DddW is a dimethylsulfoniopropionate lyase from the Roseobacteraceae, an enzyme that releases dimethyl sulfide from its substrate. The site considered here consists of several strands, their adjoining loops and a short helix.

The target sequence is: MKPLPVHVPVDGPAPEHWNDATKGSVMFRTLVDGSHGPTAGLVQGIATIAPGQTEAPHHHDIAETAYVLGGTGSVTLGDRTLEIRPGDSVYIPPQCRHAWTASDSDQLRFLYTFPADRFDDVSYHFERAA

The starting design, an 88-residue minibinder, is: SPDEEFEAMLAAAQKQLRRMLNELRALAEAKKRITSGKSRRRYRRRKRALKAEAEVFLAELEAERRRRPSQDVRDMIDFVEYILHQLQ

Computed backbone of the complex, before any changes:
Amino acid sequence: MKPLPVHVPVDGPAPEHWNDATKGSVMFRTLVDGSHGPTAGLVQGIATIAPGQTEAPHHHDIAETAYVLGGTGSVTLGDRTLEIRPGDSVYIPPQCRHAWTASDSDQLRFLYTFPADRFDDVSYHFERAA
Amino acid sequence: SPDEEFEAMLAAAQKQLRRMLNELRALAEAKKRITSGKSRRRYRRRKRALKAEAEVFLAELEAERRRRPSQDVRDMIDFVEYILHQLQ
């Protein structure tokens, strides 16, 4: 498949969620994804974490970047937890344990990007509940 | 002011959503621990209560979205629809 330019309106893709409440109350919309359009090499979407909720700790075998679009909260990177706010960027190396938490008072929204052809090629490895 | 009232409404709605999502998670754990008819009746009562609250809250959020669209309210609607889906 040859990659072609695309325009994906933010309202186009339907919201998705982890079909397991123990992974956290996270909604995401995969915007650029080779499974749904003629794109390759980059996956991009928007994640929203509900107030006071956490996307459970996990890692994946490829790098991720995230850019905070709105709200406040924190990200756990390995053993460190860092406060984040709109305009912050986060780089998550392959195999790096991470978790996202929205503040109690607001949703946390961030743009995520993976260097992959399709979102389904990104294998999420969640930690089991303690 | 109208903007301060809207922000107060958003803050209250976010707090309600947080409480409801915490209850949803608690219900998932409670379901795993049903050991008796009494515990099953308690679980079902809690589940019905959360579902009823979510239906009312969804209607309120949809009305608010029509009066004053915002991304925050749209996202809250998505989460309440998620709650209702999980309680089916």
């Amino acid at each position: 498949m040859k990659p072609l330019p695309v325009h994906v309106p933010v309202d186009g893709p339907a919201p998705e969620h982890w079909n397991d409440a123990t992974k956290g109350s996270v909604m995401f919309r995969t915007l650029v994804d080779g499974s749904h359009g003629p794109t390759a090499g980059l996956v991009q979407g928007i994640a929203t974490i509900a107030p006071g909720q956490t996307e459970a700790p996990h890692h994946h075998d490829i790098a991720e970047t995230a850019y905070v679009l709105g709200g406040t909260g924190s990200v756990t990177l390995g053993d460190r937890t860092l406060e984040i706010r709109p305009g912050d960027s986060v780089y998550i190396p392959p195999q790096c344990r991470h978790a996202w938490t929205a503040s109690d008072s607001d949703q946390l929204r961030f743009l995520y990007t993976f260097p992959a052809d399709r979102f389904d090629d990104v294998s999420y490895h969640f930690e089991r509940a303690a | 002011s109208p903007d301060e009232e809207f922000e107060a409404m958003l803050a209250a709605a976010q707090k309600q959503l947080r409480r409801m999502l915490n209850e949803l998670r608690a219900l998932a754990e409670a379901k795993k621990r049903i050991t008796s008819g009494k515990s099953r009746r308690r679980y079902r009562r809690r589940k019905r209560a959360l579902k009823a609250e979510a239906e009312v809250f969804l209607a309120e959020l949809e009305a608010e979205r029509r009066r004053r669209p915002s991304q925050d309210v749209r996202d809250m609607i998505d989460f309440v629809e998620y709650i209702l889906h999980q309680l089916q």

The binder's first helix lies against target Pro51, Gln53 and the loop around Asp104, while its third helix covers target His17, Met27 and Thr48. Each variant is compared with its parent, the best design up to that point. Nothing was tested experimentally, so all structures and effects on binding are computed predictions.

## Position 21

Here leucine 21 to aspartate is examined. Predicted binding is greatly diminished. The leucine rests against target Ser25 and Gln53, whereas the variant has no reliable binding pose. Partly burying a carboxylate probably costs more than these neutral neighbours can repay.

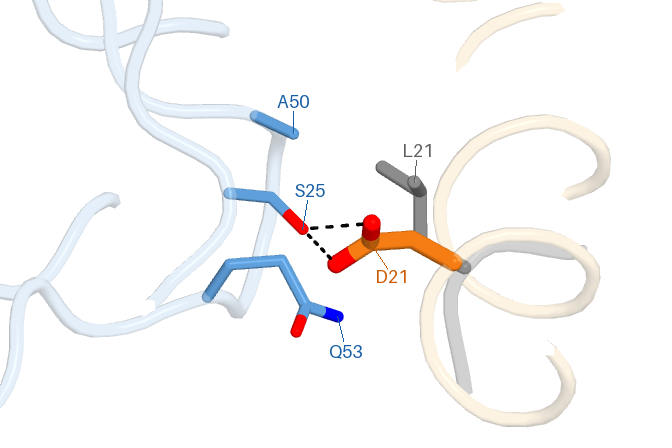
Leucine 21 to aspartate near target Ser25, Ala50 and Gln53, with the old side chain gray, the new one orange and target residues blue. Throughout, dashed lines are the polar contacts of just the one model drawn; the text goes by what most predictions agree on, which may be fewer bonds.

## Positions 18, 25 and 79

Introducing arginine 18 to methionine, arginine 25 to glutamine and phenylalanine 79 to methionine is predicted to lower binding sharply. In the parent, these residues respectively form a salt bridge with target Asp104, hydrogen-bond to Gln53 and cover the patch around Met27. The variant cannot be placed with confidence, and any of the three changes could be responsible.

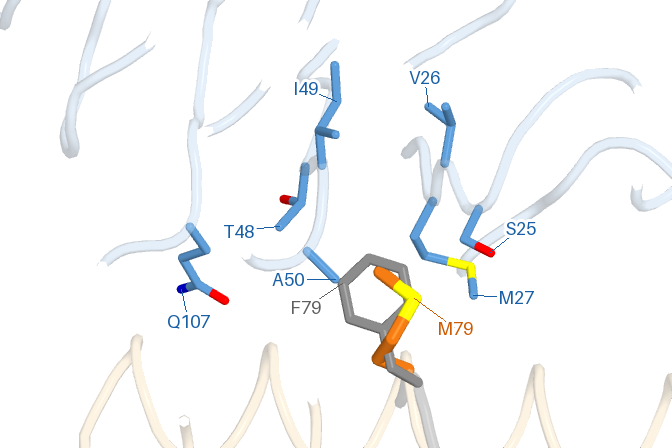
Phenylalanine 79 to methionine beside target Val26, Met27, Thr48 and Ala50.

## Positions 14 and 21

What glutamine 14 to serine and leucine 21 to valine do is leave modelled binding much as it was. The serine loses the hydrogen bond to target Asp106, and the valine retains only Gln53. New contacts may compensate, including binder Leu17 against target Pro51 and a salt bridge from binder Asp72 to target Arg109. The parent is retained.

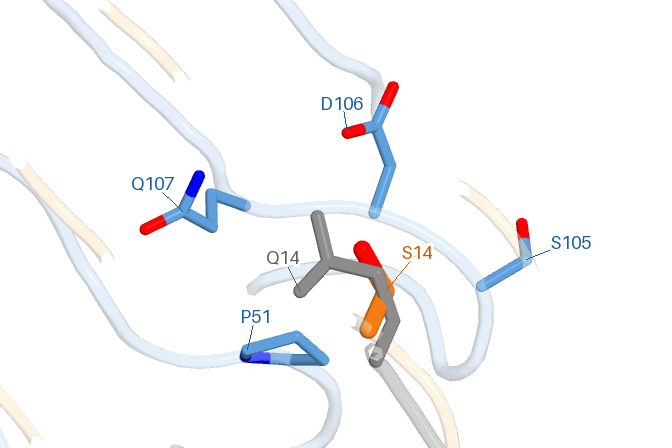
Glutamine 14 to serine near target Pro51, Asp106 and Gln107.

## Positions 17 and 29

According to the model, leucine 17 to methionine with glutamate 29 to lysine likely diminishes binding. No dependable pose emerges. The leucine only grazes target Ala50 and Pro51, and the glutamate has no stable partner, so the contacts do not explain the loss.

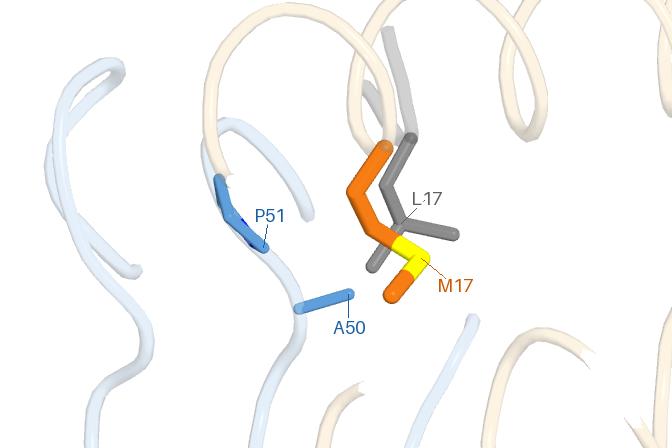
Leucine 17 to methionine beside target Ala50 and Pro51.

## Positions 78 and 85

Here aspartate 78 to asparagine and histidine 85 to arginine are examined. Predicted binding is essentially unaffected. The asparagine exchanges a salt bridge with target Arg29 for a hydrogen bond to His17 and packing on Met27, while the new arginine merely brushes His17. The salt bridge appears replaceable, but neither mutation is kept.

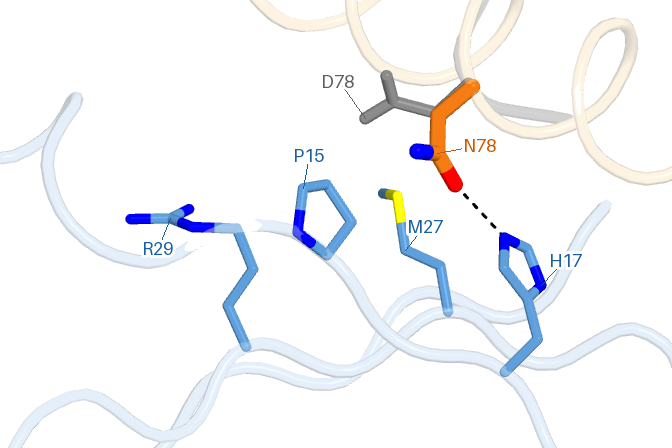
Aspartate 78 to asparagine among target Pro15, His17, Met27 and Arg29.

## Position 79

Introducing phenylalanine 79 to glutamate is expected to lower binding severely. The ring lies across target Ser25, Val26, Met27, Thr48 and Ala50, and without it no credible pose is found. This uncharged, largely nonpolar patch seems poorly suited to a carboxylate, which must shed water to sit there.

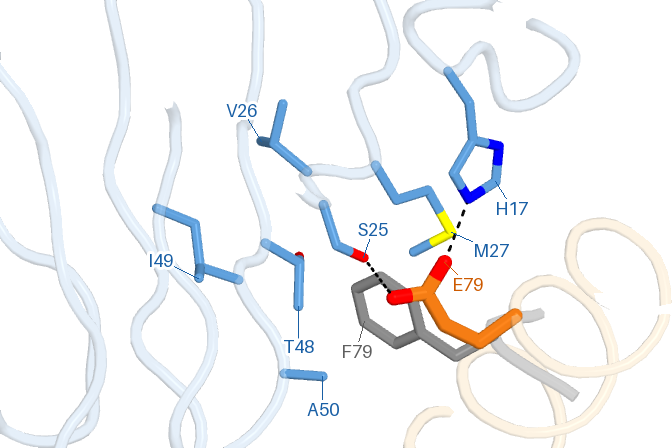
Phenylalanine 79 to glutamate facing target Ser25, Val26, Met27, Thr48 and Ala50.

## Positions 75 and 86

What aspartate 75 to asparagine and glutamine 86 to lysine do is leave computed binding about the same. The asparagine stays on target Thr48 and reaches Met27, with a hydrogen bond to Gln107 replacing the salt bridge to Arg109. The lysine hardly meets target Asn19. The exchange looks even, and the parent stands.

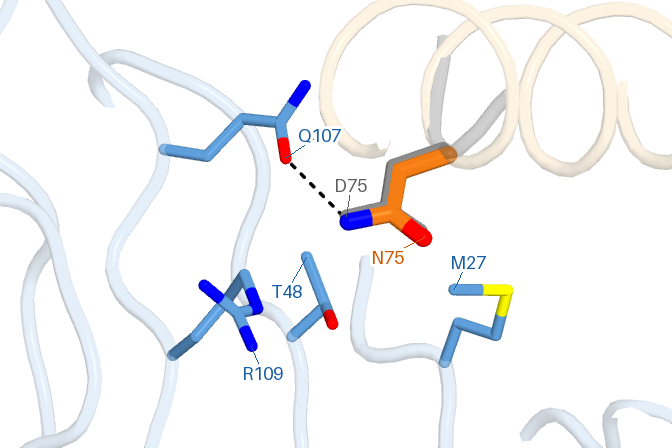
Aspartate 75 to asparagine near target Met27, Thr48, Gln107 and Arg109.

## Positions 74, 75 and 82

The model suggests that arginine 74 to leucine, aspartate 75 to lysine and tyrosine 82 to phenylalanine likely have little net effect on binding. Salt bridges to target Asp11 and Arg109 disappear, as does that to Arg29, but the lysine pairs with Asp106. The phenylalanine keeps target His17 and adds Ser25 and Met27. Gains and losses seem to cancel, and the variant is set aside.

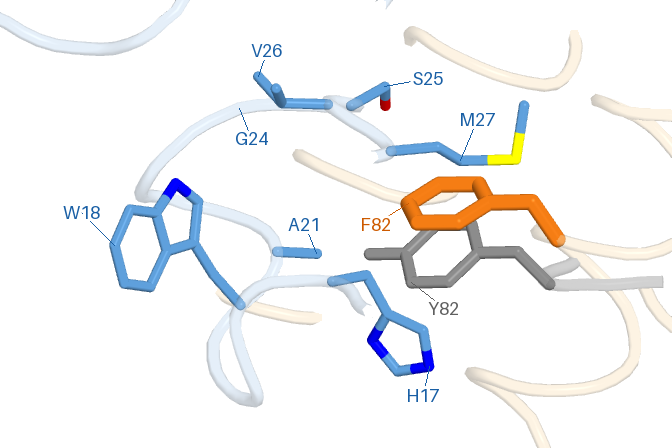
Tyrosine 82 to phenylalanine beside target His17, Ser25 and Met27.

## Positions 14 and 25

Here glutamine 14 to glutamate and arginine 25 to methionine are examined. Predicted binding is diminished, and the pose becomes uncertain. The glutamate would put negative charge beside target Asp106, and methionine cannot reproduce the arginine's hydrogen bond to Gln53. Either could account for the decline.

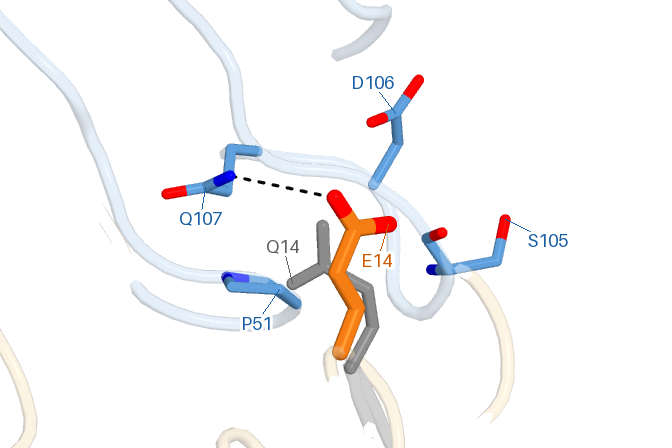
Glutamine 14 to glutamate near target Pro51, Asp106 and Gln107.

## Positions 72 and 79

Introducing aspartate 72 to arginine and phenylalanine 79 to valine is predicted to lower binding substantially. The arginine should relieve repulsion from target Asp106, yet no convincing complex forms. Valine is plausibly too short to span the patch around target Met27, although the two mutations are not separated.

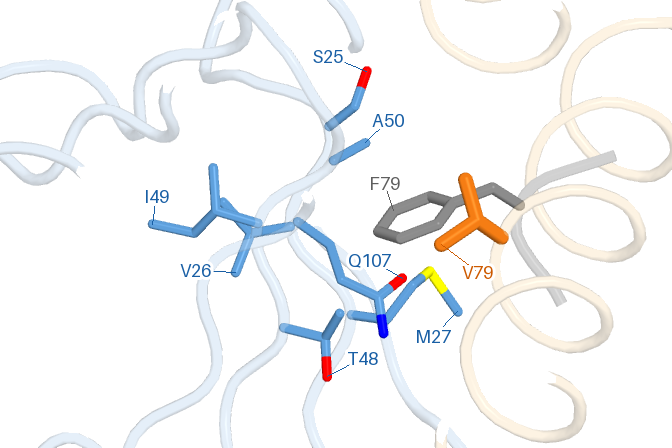
Phenylalanine 79 to valine facing target Val26, Met27, Thr48 and Ala50.

## Position 14

What glutamine 14 to tryptophan does is boost predicted binding. The indole gives up the hydrogen bond to target Asp106, but keeps Pro51 and Gln107 and extends to Ala50. Binder Leu24 and Glu29 also settle against target Ala21 and Thr22. Broader packing apparently outweighs the lost polar contacts, including binder Asp75's bridge to target Arg109. This variant becomes the parent.

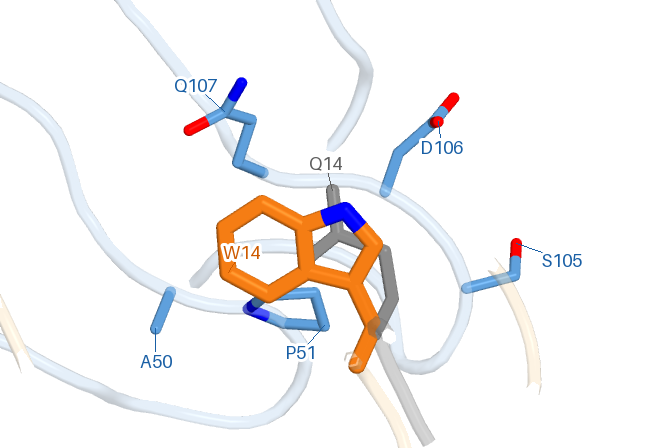
Glutamine 14 to tryptophan beside target Ala50, Pro51 and Gln107.

## Positions 29 and 78

By the model's account, glutamate 29 to phenylalanine with aspartate 78 to glutamate likely enhances binding. The ring retains target Thr22 and reaches Ala129, while the longer acid preserves the contacts with Met27 and Arg29. Binder Ala28 now meets target Ala21, and binder Lys32 pairs with target Asp20. Closer coverage of the short helix may explain the gain, and both mutations are carried forward.

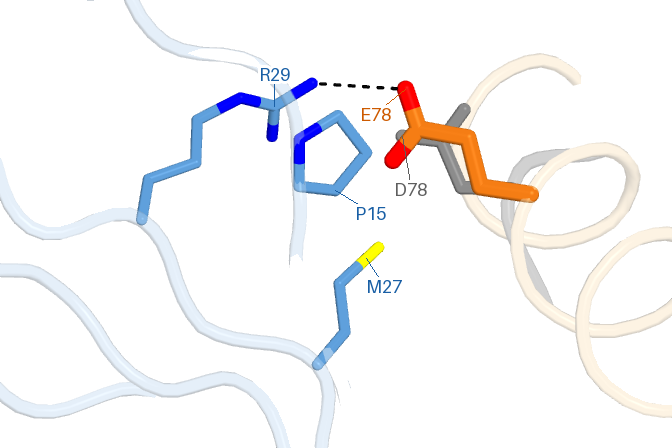
Aspartate 78 to glutamate near target Pro15, Met27 and Arg29.

## Positions 21 and 22

Here leucine 21 to threonine and asparagine 22 to arginine are examined. Predicted binding is enhanced. The threonine still packs against target Ser25 and Gln53, and a backbone hydrogen bond links it to Gln53. The arginine loses the asparagine's bond to that residue, but binder Arg25 gains one to the backbone of target Thr54. The helix may sit more snugly, and both mutations are adopted.

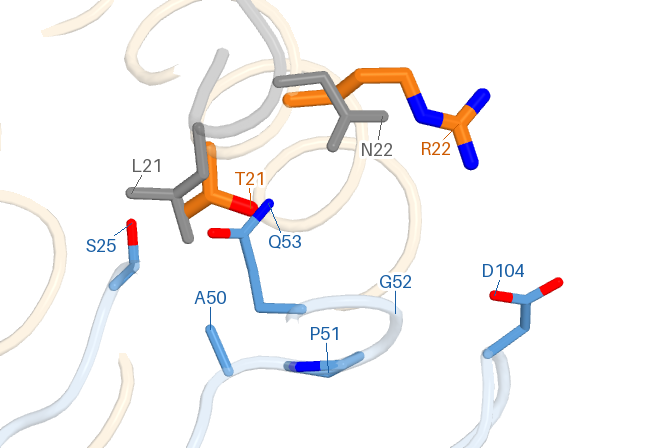
Leucine 21 to threonine and asparagine 22 to arginine near target Ser25, Gln53 and Asp104.

## Positions 18 and 82

Introducing arginine 18 to leucine and tyrosine 82 to tryptophan is expected to leave binding roughly intact. The leucine maintains packing on target Pro51 and Asp104, while binder Arg22 takes over the salt bridge to Asp104, perhaps masking its loss. The tryptophan adds target Ala21 and hydrogen-bonds to the backbone of Trp18 instead of Gly24. The parent remains unchanged.

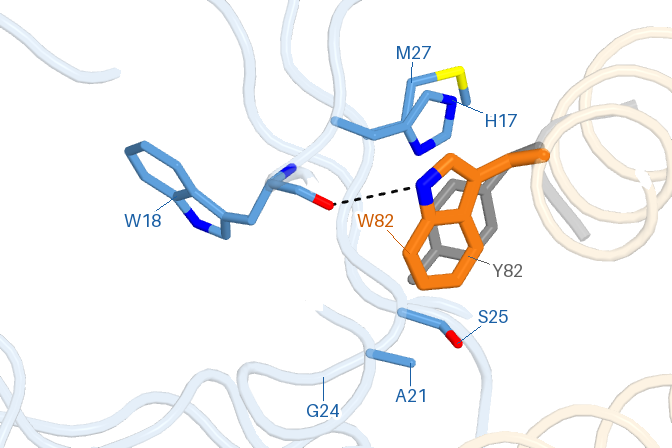
Tyrosine 82 to tryptophan among target His17, Trp18, Ala21 and Ser25.

## Positions 9, 14 and 82

What methionine 9 to phenylalanine, tryptophan 14 to arginine and tyrosine 82 to tryptophan do is boost modelled binding. Position 9 makes no lasting contact with either side chain. The arginine stays against target Pro51 and forms a salt bridge with Asp106, and the new tryptophan covers His17, Ala21 and Ser25. Charge pairing and wider packing may both contribute, and all three mutations are kept.

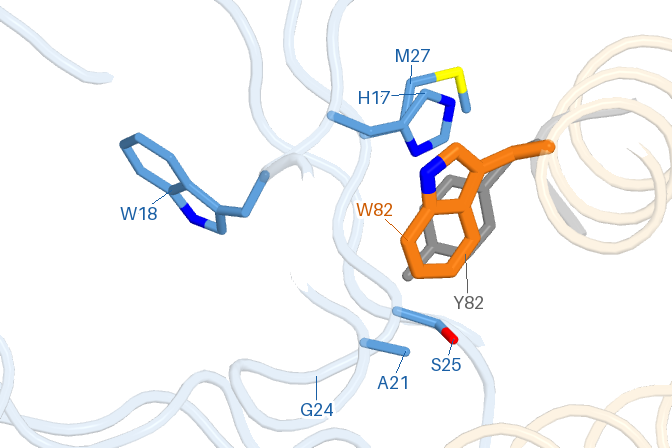
Tyrosine 82 to tryptophan beside target His17, Ala21 and Ser25.

## Positions 21, 78 and 79

The model indicates that threonine 21 to alanine, glutamate 78 to lysine and phenylalanine 79 to leucine likely diminish binding greatly. No trustworthy pose remains. Alanine offers less surface to target Ser25 and Gln53, lysine brings positive charge near Arg29, and leucine lacks the flat ring that covers the Met27 patch. Their separate costs are unknown, and the variant is dropped.

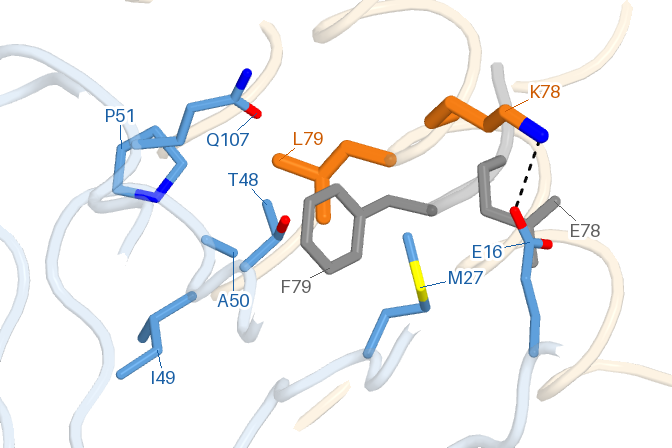
Phenylalanine 79 to leucine and glutamate 78 to lysine near target Met27, Thr48 and Ala50.

## What the target favors

The best design combines Phe9, Arg14, Thr21, Arg22, Phe29, Glu78 and Trp82. It has a confidently modelled interface and is predicted to bind far better than the starting design.

Its sequence is: SPDEEFEAFLAAARKQLRRMTRELRALAFAKKRITSGKSRRRYRRRKRALKAEAEVFLAELEAERRRRPSQDVRDMIEFVEWILHQLQ

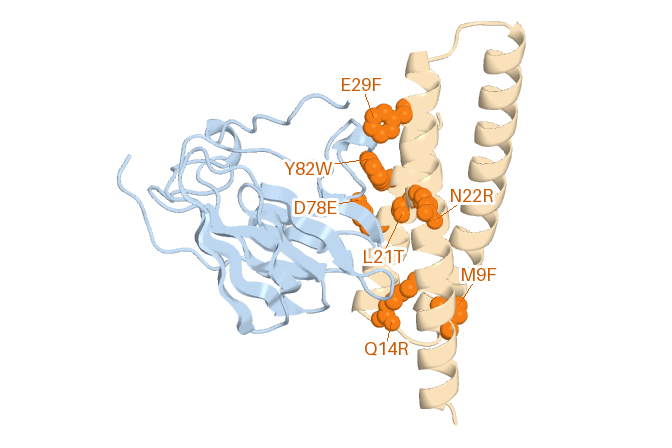
The final complex, with the target pale blue, the binder pale orange and side chains that differ from the start as orange spheres.

On the binder's third helix, the predictions favor phenylalanine at 79, over target Val26, Met27, Thr48 and Ala50. Every variant replacing it fares far worse, although only glutamate is tested alone. An aromatic residue at 82 suits target His17, while positions 75 and 78 accept several polar side chains and their original salt bridges appear dispensable.

On the first helix, the predictions favor a long side chain at 14 that packs on target Pro51, either tryptophan or an arginine that also pairs with Asp106. The best design also places an arginine near target Asp104, a neutral threonine at 21 against Ser25 and Gln53, and Arg25 and Phe29 beside target Thr22. The clearest things to avoid are acids at 21 and 79. Weaker evidence, from combined mutations, argues against an acid at 14, smaller nonpolar residues at 79 and the loss of binder Arg25.